Mutating a minibinder against the hydrolase MhqD

The target was the hydrolase MhqD from Thermoflexus: MALTVHIRRSDEGPLEGKAPAALLLHGWGGDERSMAIFETAFGPGWWLVRPRAPYPLPQGGYAWYPLVDGKPDPAALSRSLTQLIALLDELPQRFPIDPRRWLLVGFSQGGAMAARLALQAPERIAGLAVFSGFLPESPSPFRSPPLSGLPVFVAHGLDDPLVPVEHARQLCRQFQLSGAETTCVEYAGGHKTGVEAWRAFKAWLSRLTRSRP

The starting binder was: MKKIYEASGKDIDKVREIWGEYVIEEEGLSEEEEEEFYEEMEEAETLEEYFLVMSDYMSDPEENEEAGEANRAA

Structure prediction before any mutation:
Amino acid sequence: MALTVHIRRSDEGPLEGKAPAALLLHGWGGDERSMAIFETAFGPGWWLVRPRAPYPLPQGGYAWYPLVDGKPDPAALSRSLTQLIALLDELPQRFPIDPRRWLLVGFSQGGAMAARLALQAPERIAGLAVFSGFLPESPSPFRSPPLSGLPVFVAHGLDDPLVPVEHARQLCRQFQLSGAETTCVEYAGGHKTGVEAWRAFKAWLSRLTRSRP
Amino acid sequence: MKKIYEASGKDIDKVREIWGEYVIEEEGLSEEEEEEFYEEMEEAETLEEYFLVMSDYMSDPEENEEAGEANRAA
Repeated sequence: MALTVHIRRSDEGPLEGKAPAALLLHGWGGDERSMAIFETAFGPGWWLVRPRAPYPLPQGGYAWYPLVDGKPDPAALSRSLTQLIALLDELPQRFPIDPRRWLLVGFSQGGAMAARLALQAPERIAGLAVFSGFLPESPSPFRSPPLSGLPVFVAHGLDDPLVPVEHARQLCRQFQLSGAETTCVEYAGGHKTGVEAWRAFKAWLSRLTRSRP
Repeated sequence: MKKIYEASGKDIDKVREIWGEYVIEEEGLSEEEEEEFYEEMEEAETLEEYFLVMSDYMSDPEENEEAGEANRAA
């Protein structure tokens, strides 16, 4: 089943060829509106894409994978990754999006999905930003591909009670070992984006879109 | 804390006051959460940052300790 998707350009200027796109992935219990604030970090020349996770939760909102007996559903996780990969391939067929310059941005469970997506479809990815995220355990073996030069941003609160900061450290280590250019930020705070992380993200994003000084 | 104010010259302080009260009442923040919220609102210097802080505290369905741990399955 196709994902519900919100898509727009970051600016209303004339259309000139293909442009990079940011895929903005919400966390557990969110929806396609939850990541709207992240769109404000982007200057002109971007496509901004906010999918809604496919699994409704009983108390409202959506998840990329539900829980079965208190644990992640591995079939649902795999299905969501397949749907997201398909989205990365299908949207450039309908919009002037560069299919090789996707920037993945995710918060919490959405960050976990973004990281997995970067590892499974690296040829489509030009950058990865993970806020308060982790790598979910998967019963399927997965080999880390070489990610030489992939810009990766990770931000995490030291006092996060839902996702201990050790998850961010493991994420950073794994991407570093795969050859990614990691920027890893830890700040005083909980399970939130926070102003400090936001400023670091905007600085990182600015460097990603410019030539070296 | 006046960068938005300087840029727009509008009622930024009033926006902060009104939306801040709305977030606290609508989300039912605990005393500790309210303190954290106002500390971050004081740190924010742009309209974008104010909306980020409000967005952080205007979560839709609750994130809870049980769901967070189960999500990681670690």

Nothing here was measured: all structures and outcomes were computed predictions.

Round 1. The starting binder, our first reference, received p.Leu52Val/p.Gly68Ala. Leu52, in its fourth helix, had rested against the target's Ile37, Thr193 and Trp198, while Gly68, in its fifth, only grazed the target's Leu162. The variant underperformed in silico and was dropped. The model could not place it reliably, leaving the cause unclear.

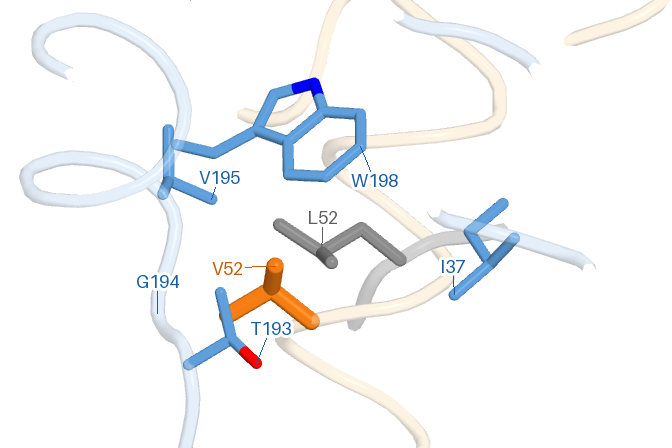
The p.Leu52Val mutation overlaid on the earlier pose near target Ile37, Thr193 and Trp198, with the old side chain gray, the new orange and target residues blue. Each close-up shows one of several predicted models, with close polar atoms joined by dashes; some don't hold up in repeat predictions, and the text doesn't count them.

Round 2. Next came p.Asp56Asn/p.Glu62Lys/p.Asn64Ile. Asp56 had touched the target's Lys192 and Thr193 and hydrogen-bonded to the backbone of Thr193 and Gly194; the fifth-helix residues Glu62 and Asn64 had hardly reached the target. The variant was more likely to bind, by the model, and became the reference. The pose shifted, bringing the fifth helix toward the target's Asp31 and Arg33. Asn56 kept the Thr193 hydrogen bond, Lys62 brushed Arg33, and Ile64 settled against the target's Ser34 and Ile37. That new hydrophobic contact may have helped, though no mutation was isolated.

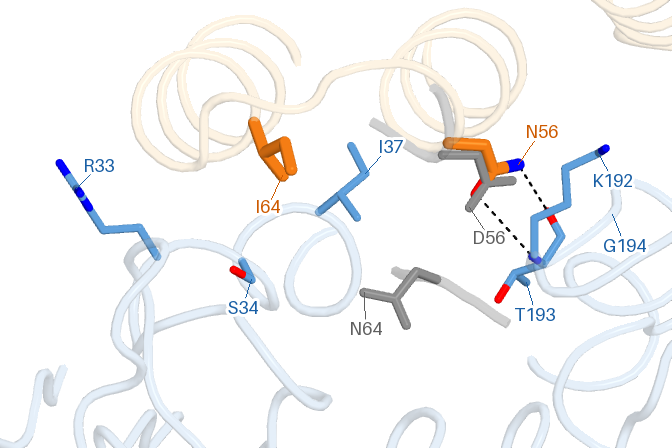
The p.Asp56Asn/p.Asn64Ile mutations with target Ser34, Ile37, Lys192 and Thr193.

Round 3. In p.Glu49Gln/p.Lys62Tyr, the fourth-helix Glu49 had lain against the target's Val195 and formed a salt bridge with its Arg199; Lys62 had been peripheral. The pair was predicted to destabilize the complex severely. No dependable pose emerged. Glutamine lacks the charge for that bridge, a plausible cause, although the tyrosine could have contributed.

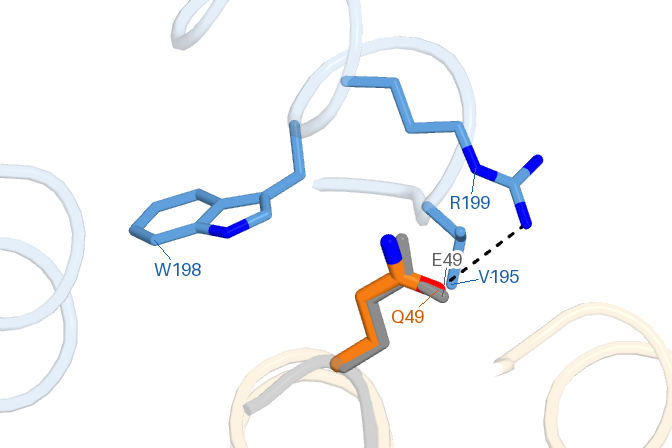
The p.Glu49Gln mutation with target Val195 and Arg199.

Round 4. The single mutation p.Asn71Val changed a fifth-helix residue that now sat against the target's Thr40. It outperformed the reference in silico by a wide margin and was kept. Val71 touched the same threonine, so the gain came without a new partner. A small nonpolar side chain probably suited the threonine's methyl group better than an amide, which is costly to strip of water.

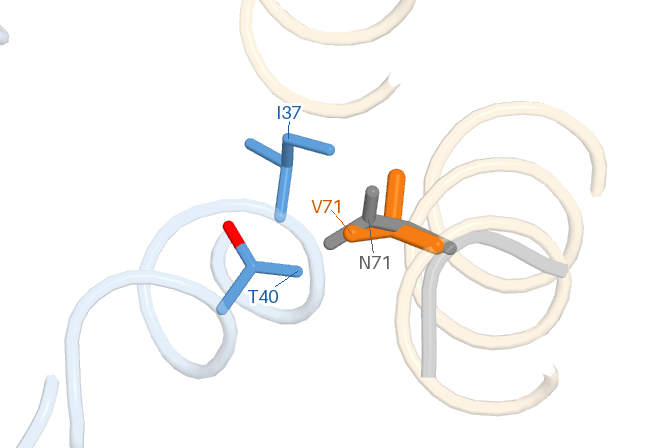
The p.Asn71Val mutation with target Ile37 and Thr40.

Round 5. With p.Glu45Asp/p.Leu52Val, two side chains were shortened: Glu45, a loop residue paired with the target's Arg199, and Leu52, which touched the target's Ile37, Thr193 and Trp198. The score was essentially level, and the reference stayed. Asp45 kept the salt bridge, while Val52 retained only Trp198, suggesting that leucine's extra reach was dispensable.

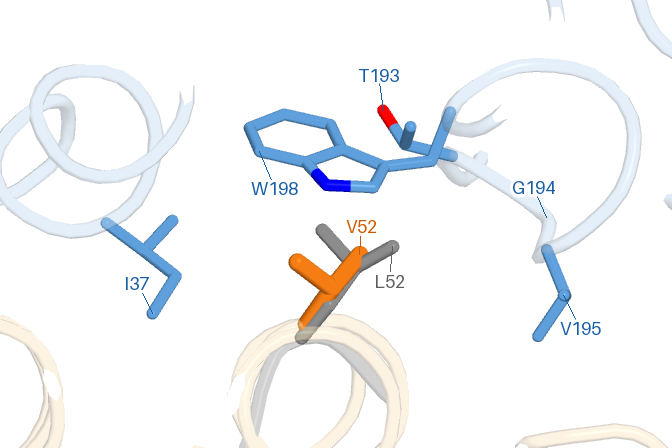
The p.Leu52Val mutation with target Ile37, Thr193 and Trp198.

Round 6. The mutation p.Asn56Lys replaced the fourth-helix residue that lay against the target's Lys192 and hydrogen-bonded to its Thr193 backbone. By the model, this variant was far less likely to bind. Its placement was uncertain, but a long, positive side chain would plausibly repel Lys192 and fit poorly where a short one had met the backbone.

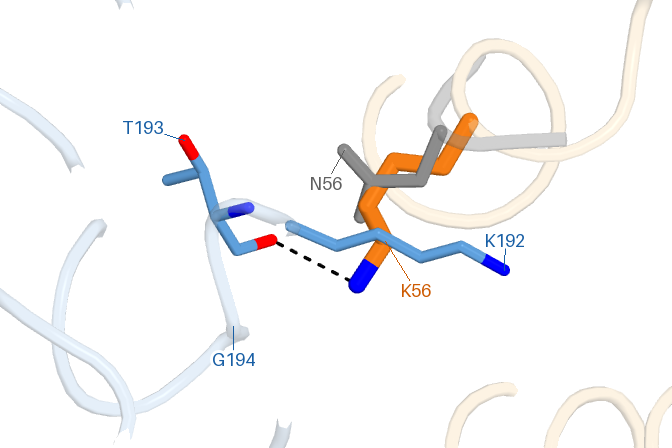
The p.Asn56Lys mutation with target Lys192, Thr193 and Gly194.

Round 7. Three mutations came together in p.Glu45Asp/p.Phe51Ala/p.Ile64Lys. On the target, Glu45 had paired with Arg199, Phe51 had skimmed Ile37, and Ile64 had contacted Ser34 and Ile37. The variant performed comparably in silico and was not adopted. Asp45 held its bridge, Ala51 stayed marginal, and Lys64 touched only Ser34. The binder's Glu36 and Glu40 also lost their salt bridges to the target's Lys192. The contacts did not explain why these losses cost so little.

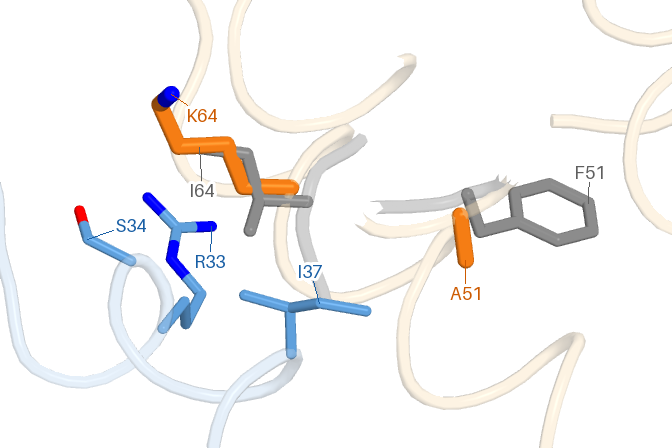
The p.Phe51Ala/p.Ile64Lys mutations with target Arg33, Ser34 and Ile37.

Round 8. Both mutations in p.Tyr50Leu/p.Ser55Ala fell in the fourth helix, where Tyr50 had no lasting target contact and Ser55 leaned on the target's Ile37. The result was superior by the score and became the reference. Leu50 made no lasting contact either, and Ala55 still met Ile37. Alanine may have suited that hydrophobic neighbor better than serine, and both new residues favor helices, so either could have helped.

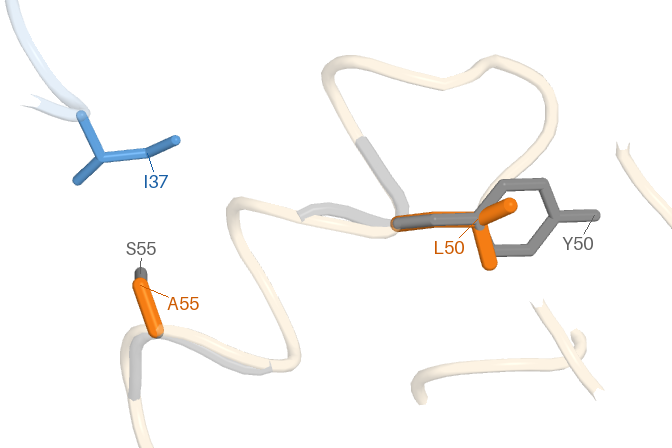
The p.Tyr50Leu/p.Ser55Ala mutations with target Ile37.

Round 9. Then came p.Leu52Tyr/p.Ile64Asp. Both old residues had touched the target's Ile37, with Leu52 also reaching Thr193 and Trp198, and Ile64 reaching Ser34. The variant underperformed heavily in silico. The model found no trustworthy arrangement. Tyrosine may have been too bulky, or aspartate's short, charged side chain may have been unwelcome beside Ile37.

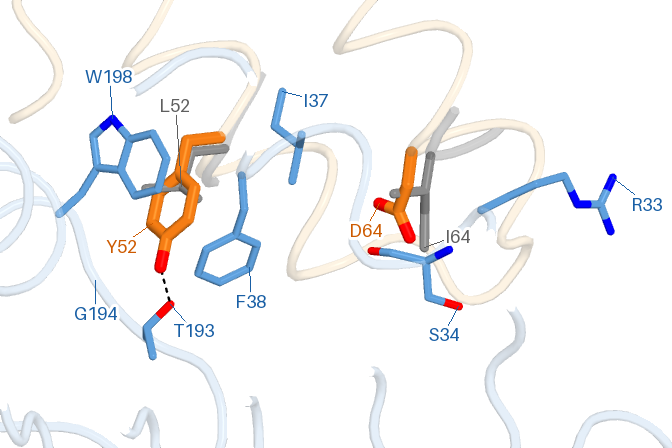
The p.Leu52Tyr/p.Ile64Asp mutations with target Ser34, Ile37 and Trp198.

Round 10. In p.Phe51Ala/p.Asn56Asp, Phe51 had only brushed the target's Ile37, while Asn56 had contacted its Lys192 and the Thr193 backbone. Predicted stability barely moved, so the reference stood. Ala51 remained peripheral. Asp56 added hydrogen bonds to the target's Thr193 and Gly194, but the binder's Glu36 lost its bridge to Lys192, perhaps offsetting them.

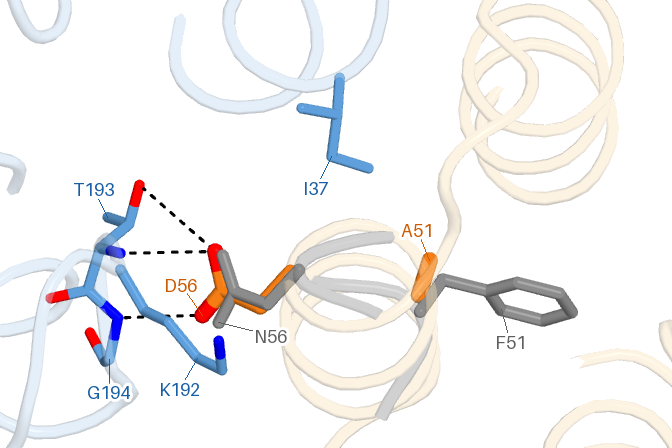
The p.Phe51Ala/p.Asn56Asp mutations with target Ile37, Lys192, Thr193 and Gly194.

Round 11. The pair p.Ala44Lys/p.Glu49Ile altered a loop alanine that grazed the target's Val195 and the glutamate that touched Val195 and bridged to Arg199. This design was far inferior by the score. It had no reliable pose. Removing an acid and adding a lysine near the target's arginine probably worked against charge pairing, though their shares could not be separated.

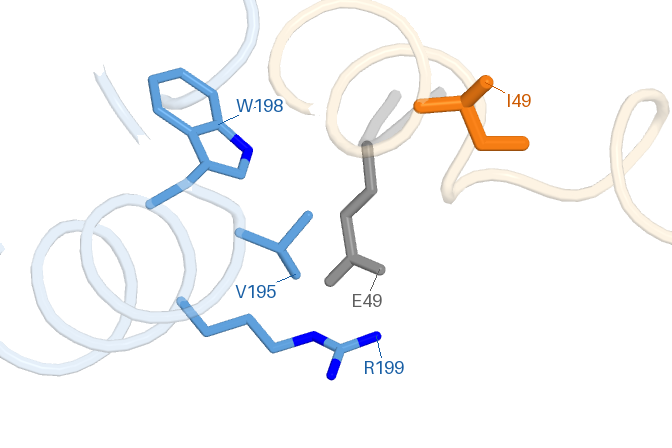
The p.Glu49Ile mutation with target Val195 and Arg199.

Round 12. With p.Ala44Trp/p.Val71Tyr, aromatic rings replaced Ala44, at the edge of the target's Val195, and Val71, against its Thr40. The model predicted a large destabilization of the complex. The binder could not be positioned with confidence; either ring may have crowded a site that had held a small residue.

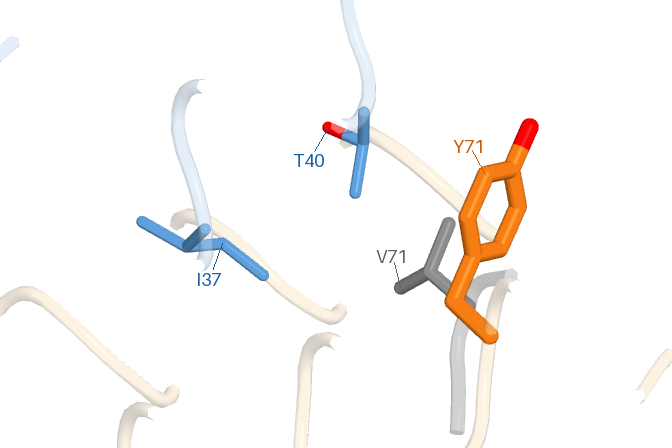
The p.Val71Tyr mutation with target Ile37 and Thr40.

Round 13. The p.Leu52Val/p.Gly68Ala pair returned in a different background. Leu52 still touched the target's Ile37, Thr193 and Trp198, but Gly68 now hovered by its Ala36, Ile37 and Thr40. The variant outperformed the reference in silico and replaced it. Val52 kept only Trp198, while Ala68 nestled against Ala36 and Ile37. Its methyl group probably filled a gap and steadied the helix, though it was never tested alone. Unlike in round 1, this helix faced a hydrophobic patch, which may explain the reversal.

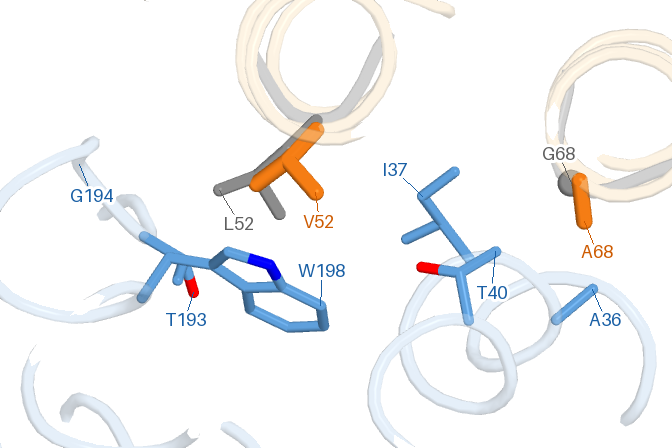
The p.Leu52Val/p.Gly68Ala mutations with target Ala36, Ile37 and Trp198.

Round 14. Next was p.Val52Leu/p.Asn56Asp/p.Ile64Leu. On the target, Val52 had touched Trp198, Asn56 had met Lys192 and Thr193, and Ile64 had covered Ser34 and Ile37. Binding became much less likely, by the model. Leu52 regained Ile37 and Thr193, Asp56 kept the backbone hydrogen bond, Leu64 lost Ile37, and the binder's Glu65 left the target's Ala36. The fifth helix may have seated less well, but Lys64 had lost Ile37 harmlessly in round 7, so the drop remained largely unexplained.

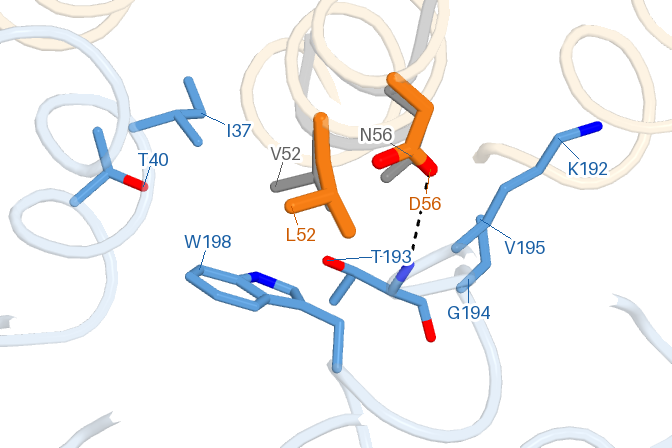
The p.Val52Leu/p.Asn56Asp mutations with target Ile37, Lys192, Thr193 and Trp198.

Round 15. The mutation p.Glu27Asp shortened a second-helix residue with no persistent target contact. The variant was inferior by the score and was set aside. Asp27 stayed clear of the target too, so the cause may have been aspartate's poorer fit in a helix.

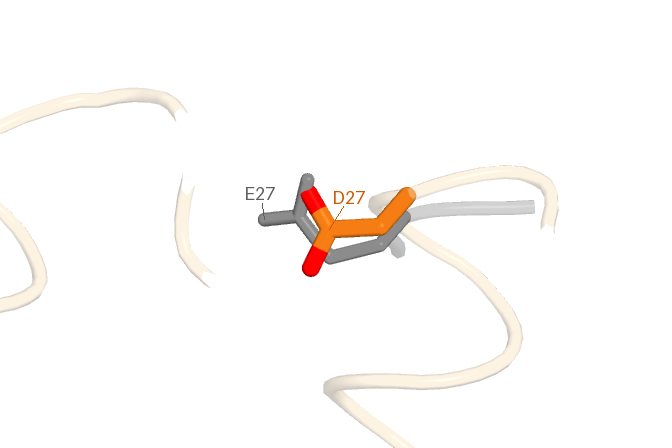
The p.Glu27Asp mutation, with no target residue near enough to draw.

Round 16. On its own, p.Glu45Asp changed the loop residue that bridged to the target's Arg199. In silico it tied, near enough, with the reference, which was retained. Asp45 formed the same bridge, suggesting that the loop accommodated either length of acid.

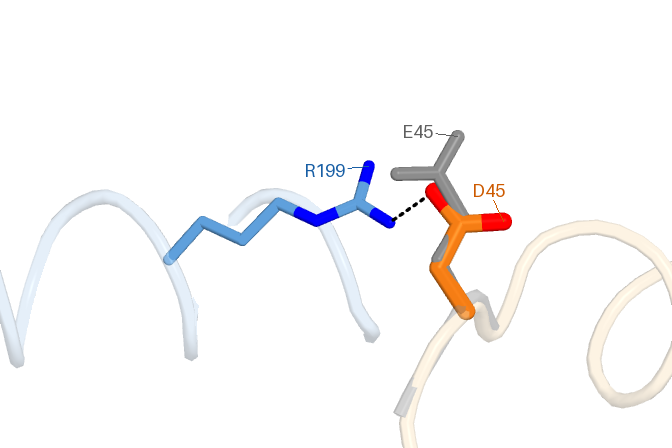
The p.Glu45Asp mutation with target Arg199.

The best design came from round 13 and carried p.Tyr50Leu/p.Leu52Val/p.Ser55Ala/p.Asp56Asn/p.Glu62Lys/p.Asn64Ile/p.Gly68Ala/p.Asn71Val. It far outperformed the start in silico, with a confidently predicted interface.

Its sequence was: MKKIYEASGKDIDKVREIWGEYVIEEEGLSEEEEEEFYEEMEEAETLEELFVVMANYMSDPKEIEEAAEAVRAA

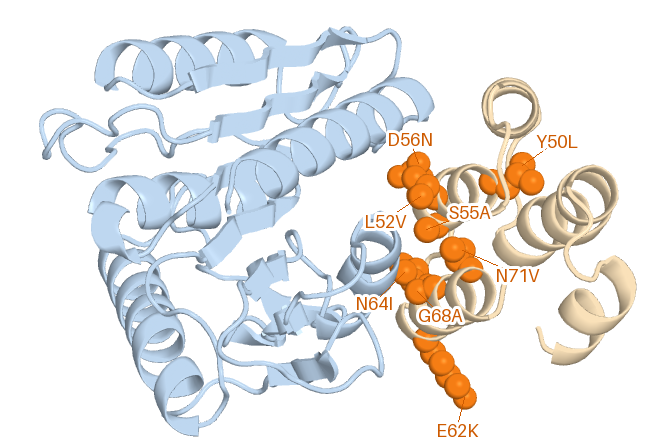
The final complex, with the target pale blue, the binder pale orange and side chains differing from the start as orange spheres.

The predictions favored compact nonpolar side chains against the target's Ala36, Ile37, Thr40 and Trp198. The binder supplied Val52, Ala55, Ile64, Ala68 and Val71, with the clearest evidence for Val71. Around that patch, the favored design set acids against the target's bases: Glu45 and Glu49 against Arg199, Glu48 against Lys202, Glu36 and Glu40 against Lys192, and Glu65 against Arg50. Aspartate served equally at binder position 45, and position 56 suited a short polar residue able to hydrogen-bond to the target's Thr193 backbone.

The predictions disfavored lysine at binder position 56 and aspartate at 27. Less certainly, because these came with other mutations, they argued against removing the acid at 49, enlarging Ala44, placing tyrosine at 52 or 71, and using aspartate or leucine at 64.